The helical site on this acyl carrier protein from Hyphomicrobiales mixes nonpolar side chains and a tyrosine with several glutamates. A binder has to cover the nonpolar surface while accommodating carboxylates that are costly to remove from water. The binder here is a 118-residue nanobody (VHH).

Target sequence: MTDEDIRRLIAEALRYAAVPHFRDSDVEAAFVAGARDIAVRDLDIDSLASMELCIAIETSTGVSIVPGDLVSIASLGQLVDRVRGG

Starting nanobody: EVQLQESGGGLVQAGGSLRLSCAASGSISSINAMGWYRQAPGKQREVVAVIRNKGRPYYVDSVKGRFTISRDNAKNTVYLQMNSLKPEDTAVYYCNVRWYDGGLRREWGKGTLVTVSS

The two are predicted to dock like this:
């Protein structure tokens, strides 16, 4: 699985969780292309969306992440690294 | 055409116990996650517990030590054992299942009411 594959799966997971500052923007396309990183705090992920995102990531990638893990992940690029590292 | 059937809700005294069940049926290749969510009157729906194919079950802090989630993969059924119930646990409890079949899928149950009287 390439880094681009992982970015696409994370983007799908963010759309699935209905994260408010991600969808319907050039930001998604730039992130998927690897041209831009995004701070997790800028996404305003609430507790329900946090759980939804973690489930979507595990469903798509097999990597187990829980909401507590997201507290220590500062950016979507770091989330890519976490999914790559397995 | 996934259908969820919840059961086990009802009225119980504070300190009591209930066991919720939810069976998933229909065209599902495999289920990746099953969970319970709840919505009290006038509040937003919140996660209660989620069980995935691997790893430890997830629980919201307010139910840790009191609620236990489990699943029977052969029956595609998820359970929630609720002990030491409190009035603040009163809510409609929703079953939820997640799977992947070319895209991310989820289905919600109709909900089962749990009322905990003081």
């Amino acid at each position: 699985m390439t880094d681009e594959d992982i970015r696409r799966l994370i983007a799908e997971a963010l759309r699935y969780a209905a994260v408010p500052h991600f969808r319907d923007s050039d930001v998604e396309a730039a992130f998927v292309a690897g041209a831009r990183d995004i701070a997790v705090r800028d996404l305003d992920i609430d507790s329900l969306a946090s759980m939804e995102l973690c489930i979507a990531i595990e469903t798509s990638t097999g990597v187990s992440i829980v909401p507590g893990d997201l507290v220590s992940i500062a950016s979507l690029g770091q989330l890519v690294d976490r999914v790559r590292g397995g | 055409e996934v259908q969820l059937q919840e059961s086990g809700g009802g009225l119980v005294q504070a300190g009591g116990s209930l066991r919720l069940s939810c069976a998933a049926s229909g065209s599902i290749s495999s289920i990746n996650a099953m969970g319970w969510y709840r919505q009290a009157p006038g509040k937003q729906r919140e996660v209660v517990a989620v069980i995935r194919n691997k790893g430890r079950p997830y629980y919201v802090d307010s139910v840790k030590g009191r609620f236990t989630i489990s699943r029977d993969n052969a029956k595609n059924t998820v359970y929630l054992q609720m002990n030491s119930l409190k009035p603040e646990d009163t809510a409609v409890y929703y079953c939820n299942v997640r799977w992947y079949d070319g895209g991310l899928r989820r289905e919600w149950g109709k909900g089962t009411l749990v009322t905990v009287s003081s």

All structures and effects are computed rather than measured, with each effect drawn from a comparison of predicted interfaces. Each candidate is made from and compared with the parent, the best design up to that point. Mutations are always in the binder, and numbering is sequential along each chain rather than by an antibody scheme.

Arg105Phe in CDR3 is expected to leave affinity for the target intact. Both side chains only graze target Tyr16, so exchanging a charge for a ring changes little at the interface.

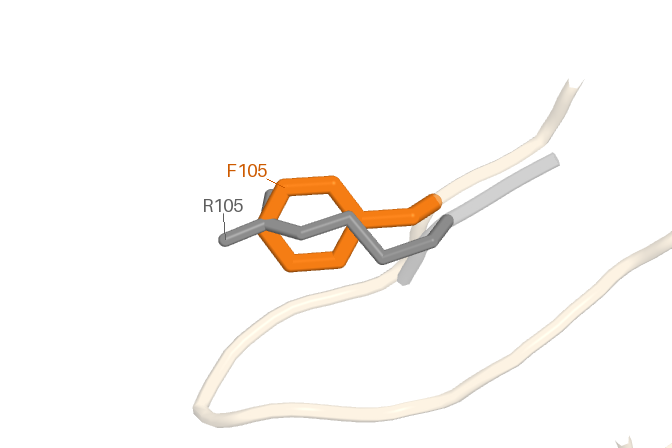
Arg105Phe, with the old side chain in gray and the new in orange; target residues, blue in close-ups, are too distant to appear. Here and below, any dashes link polar atoms that lie close in one sampled model; the text goes by what most predictions agree on, which may be fewer bonds.

For Arg52Lys in CDR2, predicted binding is unchanged relative to the parent. Lysine keeps the packing and salt bridge with target Glu58 but gives up arginine's hydrogen bond to the backbone of target Ile65. The hydrogen bond from binder Arg98 to target Tyr16 also disappears, suggesting that neither bond is essential.

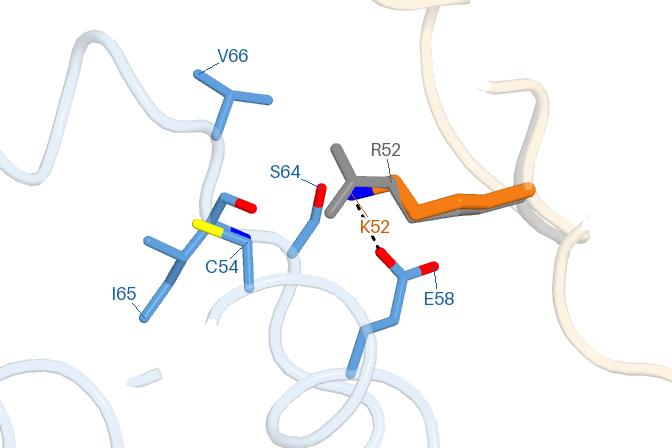
Arg52Lys beside target Cys54, Glu58, Ser64, Ile65 and Val66.

Arg106Trp in CDR3 is a probable impairment of modelled binding. The arginine lies against target Tyr16 and forms a salt bridge with target Glu52, whereas the candidate cannot be placed reliably on the target. Lost charge or added bulk could be responsible.

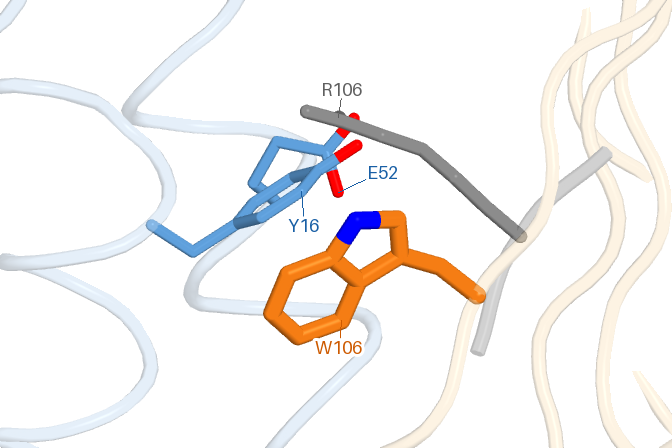
Arg106Trp beside target Tyr16 and Glu52.

Tyr58Glu in CDR2, together with Arg106Phe, is expected to lower affinity. One mutation replaces a ring that rests on target Met51 and Pro67 with a carboxylate, and the other removes a charge paired with target Glu52. No dependable binding mode emerges, and the two effects cannot be separated.

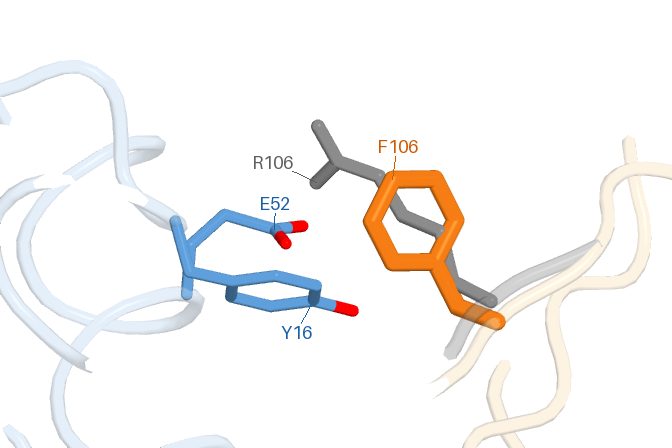
Arg106Phe, overlaid on the parent's pose, with target Tyr16 and Glu52.

With Leu104Trp and Arg106Tyr, both in CDR3, predicted binding is weakened relative to the parent. Binder Leu104 ordinarily fits against target Tyr16, Ala56 and Thr59. Two large rings may be hard to accommodate around that tyrosine, although the candidate's placement is too uncertain to show this.

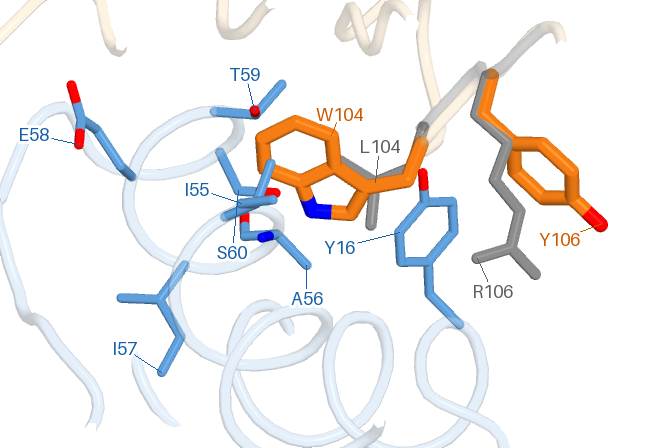
Leu104Trp and Arg106Tyr, overlaid on the parent's pose, with target Tyr16 and Ile55 through Ser60.

Leu104Tyr with Arg106His is a probable wash for predicted binding. The new tyrosine keeps leucine's contacts with target Tyr16 and Ala56, leaves Thr59, reaches Ile55 and Glu12, and makes a backbone hydrogen bond with the latter. Histidine loses the salt bridge and only brushes target Tyr16 and Glu52. Binder Arg98 also lets go of target Tyr16, and binder Tyr100 of target Thr59. The gains may offset the losses, so arginine at position 106 appears replaceable in at least one context.

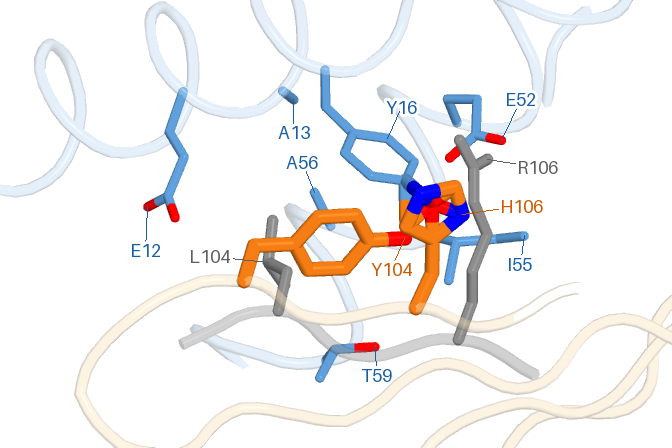
Leu104Tyr and Arg106His among target Glu12, Tyr16, Glu52, Ile55, Ala56 and Thr59.

Arg106Met is expected to lower affinity for the target. Methionine is long and flexible like arginine but cannot pair with target Glu52, and the complex becomes poorly defined. Since a slender replacement also fares badly, lost polar contact seems a likelier cause than bulk alone in this parent.

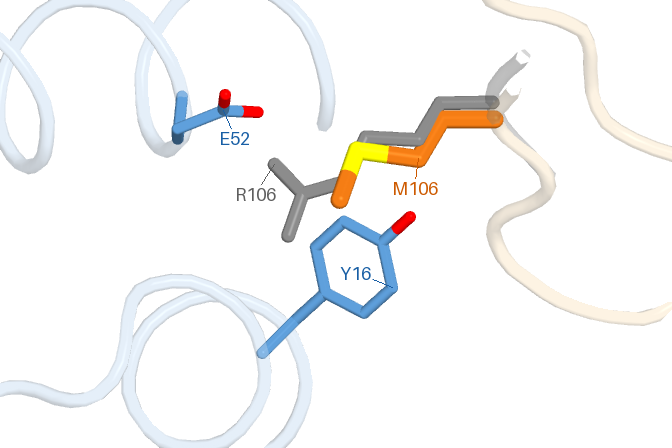
Arg106Met beside target Tyr16 and Glu52.

For Arg52Glu, computed binding is weakened relative to the parent. The mutation puts a negative charge where arginine pairs with target Glu58 and donates a hydrogen bond to the Ile65 backbone. Repulsion is a plausible cause, but there is no trustworthy geometry to confirm it.

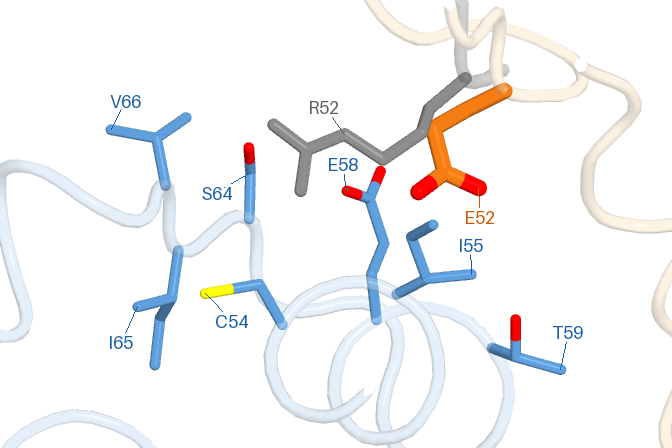
Arg52Glu near target Ile55, Glu58, Thr59 and Ile65.

Arg52Tyr with Arg106Val is a probable impairment of predicted binding. The salt bridges from these arginines to target Glu58 and Glu52 can no longer form, and the nanobody finds no clear orientation. Either mutation could account for the decline.

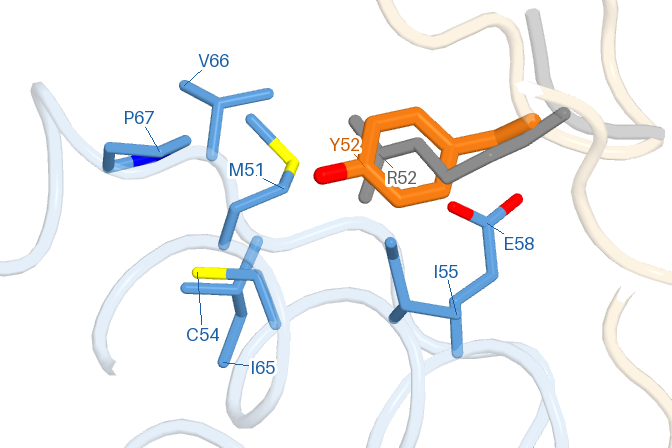
Arg52Tyr near target Met51, Ile55, Glu58 and Pro67.

Tyr58Asp with Arg106Phe is expected to reduce affinity. Aspartate, like glutamate, seems a poor substitute for a ring lying on target Met51 and Pro67. However, both acidic candidates also carry Arg106Phe and neither docks convincingly, so the cost of the acid itself is unknown.

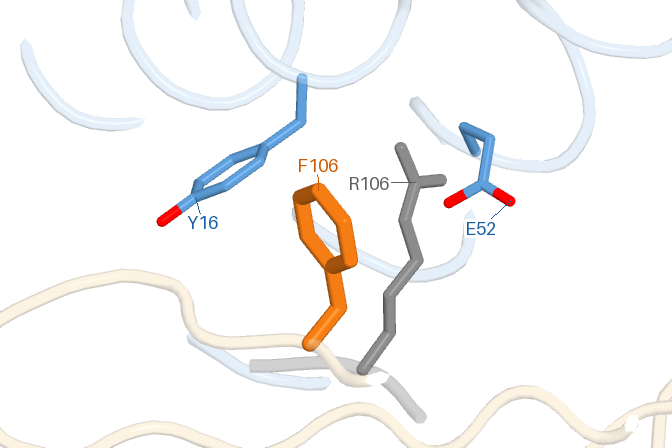
Arg106Phe beside target Tyr16 and Glu52.

With Arg105Tyr, predicted binding matches that of the parent. Tyrosine, like arginine and phenylalanine, makes only glancing contact with target Tyr16, consistent with a peripheral position.

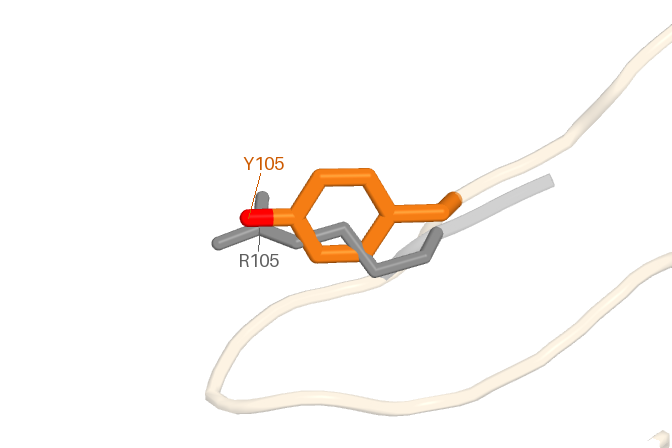
Arg105Tyr, with no target residue near enough to be drawn.

Trp99His in CDR3 is a probable wash for modelled affinity. Tryptophan skims target Thr59, and histidine has no persistent partner. Elsewhere, binder Tyr58 gains target Val66, binder Tyr100 loses target Thr59, and binder Arg106 trades packing against target Tyr16 for a hydrogen bond to its backbone. These adjustments appear to balance, and the starting design remains the parent.

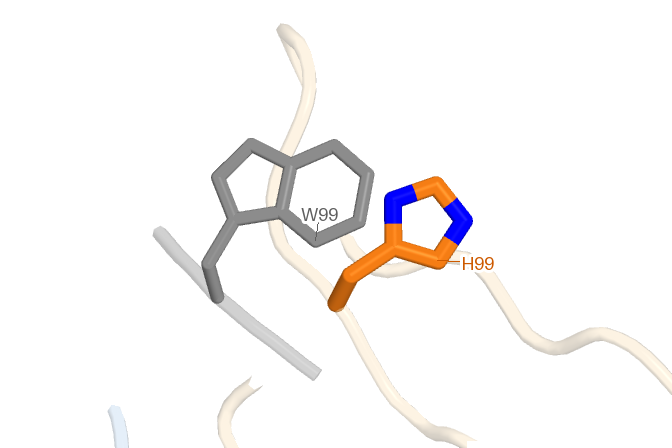
Trp99His, with no target residue near enough to be drawn.

Arg52Met with Arg56Thr, both in CDR2, is expected to raise affinity for the target. Methionine gives up the salt bridge and backbone hydrogen bond and instead lies against target Glu58 and Thr59. Threonine lightly touches target Glu58, Ser64 and Val66, where binder Arg56 has no stable contact. The nanobody shifts, and its Tyr58 gains packing with target Ile55 and Val66 and a hydrogen bond to target Glu58. A better fit may outweigh the lost ion pair, but neither mutation can be credited alone. Both are carried forward.

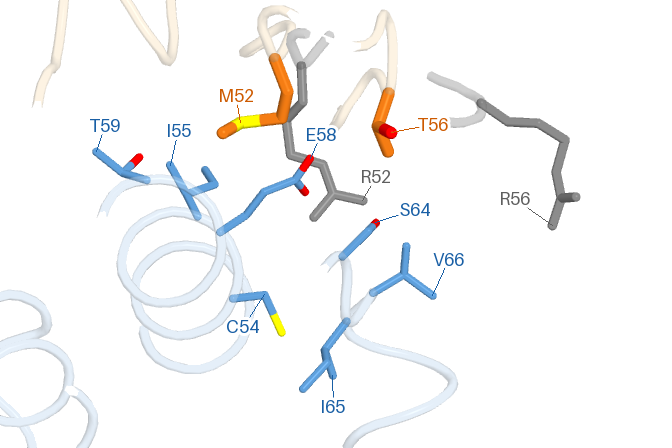
Arg52Met and Arg56Thr near target Ile55, Glu58, Thr59, Ser64 and Val66.

For Tyr58His, predicted binding is improved relative to the new parent. The smaller ring retains target Met51 and Ile55 but relinquishes Val66, Pro67 and the hydrogen bond to Glu58. Meanwhile, binder Met52 reaches target Ile55, and binder Asn32 hydrogen-bonds to the backbone of target Thr59. The benefit may therefore come from letting neighboring residues settle against the helix. His58 joins the parent.

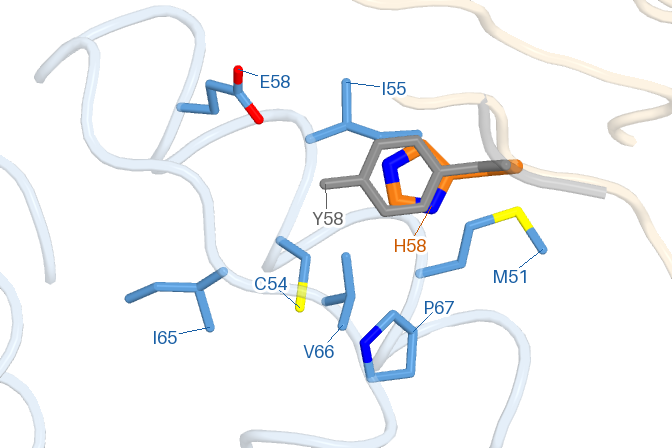
Tyr58His near target Met51, Ile55, Glu58, Val66 and Pro67.

Tyr59Ile in CDR2 probably makes no difference to computed affinity. Either residue sits at the fringe of target Met51. Binder Val60 gains contact with that methionine without evident benefit, and the mutation is not kept.

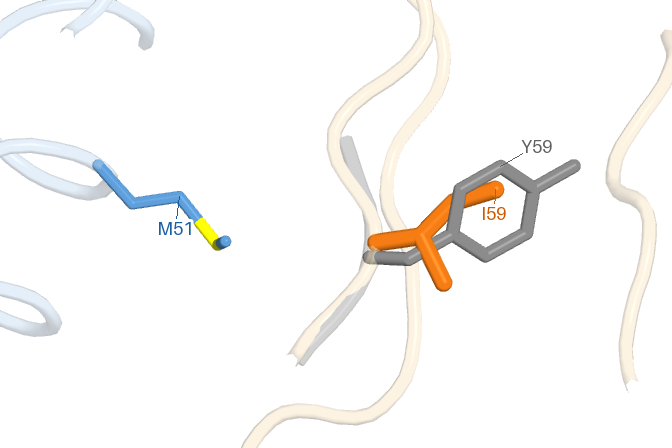
Tyr59Ile beside target Met51.

Met52Thr with Arg106Gln is expected to lower affinity. Threonine stays against target Glu58 and hydrogen-bonds to it, but does not reach Ile55. Glutamine keeps the packing on target Tyr16, which is arginine's only contact in this parent, and adds a hydrogen bond to it, as does binder Arg98. The bond from binder Asn32 to target Thr59 is lost. The added hydrogen bonds may not repay the lost nonpolar packing, since polar groups must shed water to form them, although neither mutation is isolated.

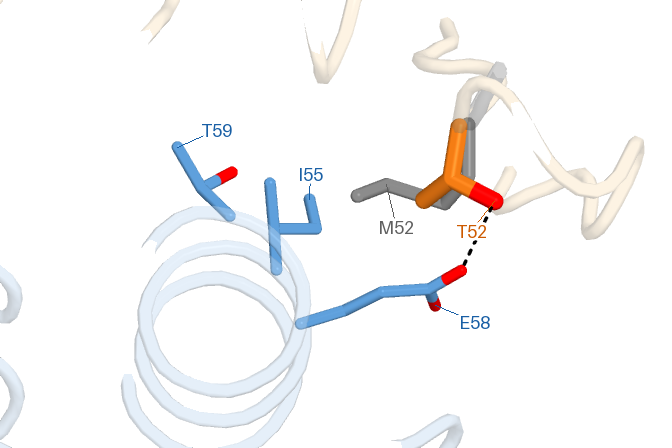
Met52Thr beside target Ile55, Glu58 and Thr59.

With Pro57Thr in CDR2 and Arg98Leu in CDR3, modelled binding is improved relative to the parent. Binder position 57 has no lasting target contact before or after. Leucine abandons arginine's salt bridge to target Glu52 and its contact with Ile55, and packs against Tyr16 and Thr59. Hydrogen bonds appear from binder Thr56 to target Ser64 and from binder Arg106 to target Tyr16, while binder Asn32 loses its bond to target Thr59 and binder Leu104 leaves target Ala56. Leucine may suit this largely uncharged patch, and replacing proline may let CDR2 adjust. Their contributions are unresolved, and both enter the parent.

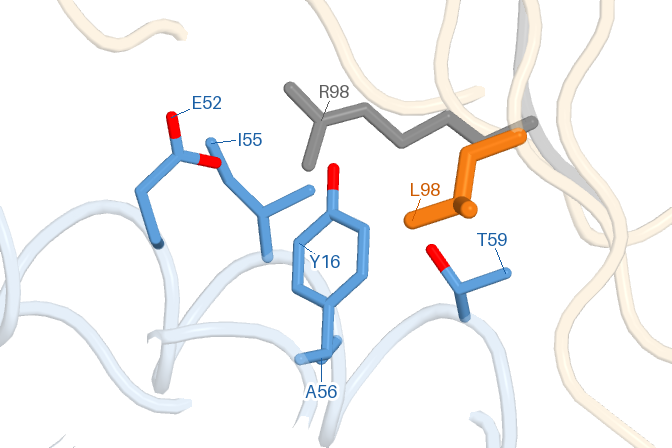
Arg98Leu among target Tyr16, Glu52, Ile55, Ala56 and Thr59.

Tyr100Leu in CDR3 is a probable impairment of predicted binding, and a large one. Tyrosine spans target Leu9 and Ser60, whereas leucine retains only Ser60. The ring's reach across two helical segments seems important, and the parent keeps it.

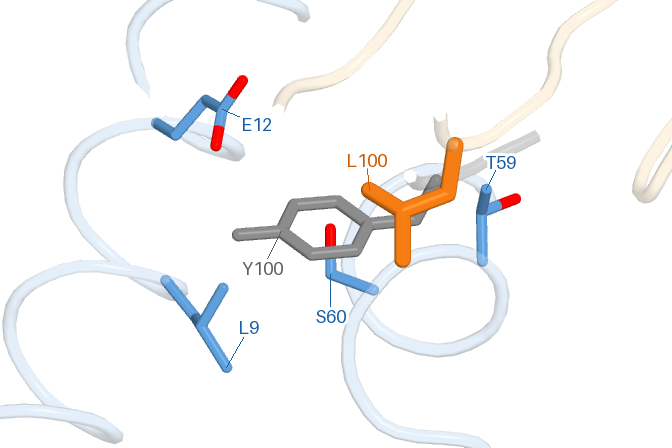
Tyr100Leu near target Leu9, Glu12, Thr59 and Ser60.

Leu104Asn is expected to lower affinity for the target. Leucine contacts target Glu12, Tyr16 and Thr59 and makes a backbone hydrogen bond with Glu12. Asparagine keeps only Tyr16 among these and picks up Ala56, while binder His58 gains target Val66. A small polar amide probably covers this surface less effectively, and the mutation is not kept.

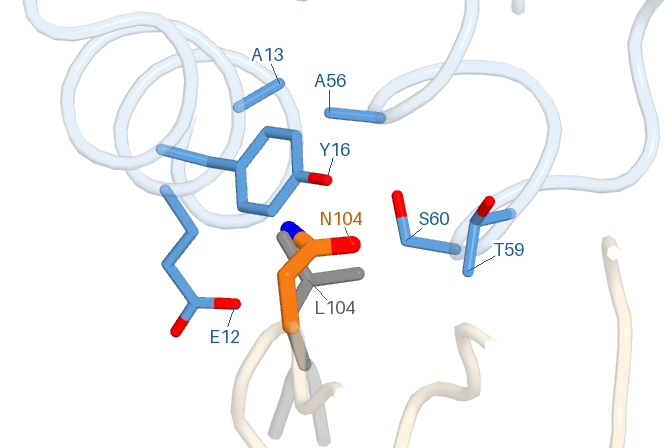
Leu104Asn among target Glu12, Tyr16, Ala56 and Thr59.

The best design overall carries Arg52Met, Arg56Thr, Pro57Thr, Tyr58His and Arg98Leu. Its predicted binding is far better than that of the starting nanobody, and its interface is modelled with confidence.

Final nanobody: EVQLQESGGGLVQAGGSLRLSCAASGSISSINAMGWYRQAPGKQREVVAVIMNKGTTHYVDSVKGRFTISRDNAKNTVYLQMNSLKPEDTAVYYCNVLWYDGGLRREWGKGTLVTVSS

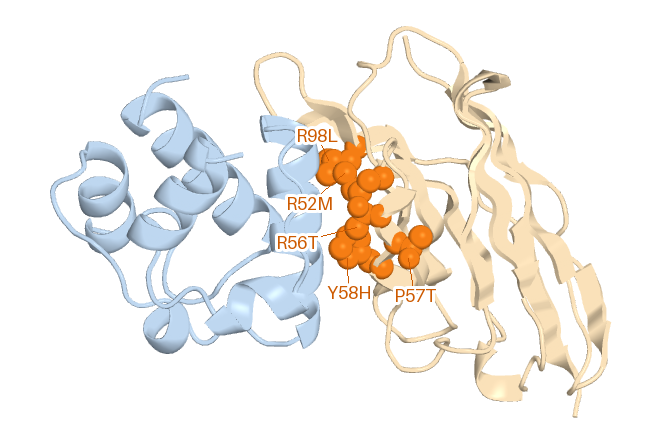
The final complex, with the target in pale blue, the binder in pale orange and the side chains that differ from the start as orange spheres.

The predictions favor a binder that covers the target's helical face with mostly uncharged side chains. Binder Val47, Val50, Met52 and His58 together cover target Met51 and Ile55. Position 52 does well with a long, flexible nonpolar residue, in the company of Thr56, and in that setting histidine is preferred to tyrosine at 58. In CDR3, Leu98 and Leu104 supply hydrophobic contact with target Tyr16 and Thr59, and position 100 appears to need the reach of a ring to join target Leu9 and Ser60. Hydrogen bonds complete the interface, from binder Tyr37, Lys54, Thr56 and Arg106 to target Glu52, the Gly62 backbone, Ser64 and Tyr16, respectively. Despite the target's glutamates, the best design has no modelled salt bridge.

Binder positions 59, 99 and 105 tolerate the substitutions examined. The predictions disfavor an acid at 52 and possibly at 58, leucine in place of the ring at 100, and a small polar residue at 104. They also favor keeping Arg106, since every candidate that replaces it fares worse except the one pairing histidine with Leu104Tyr.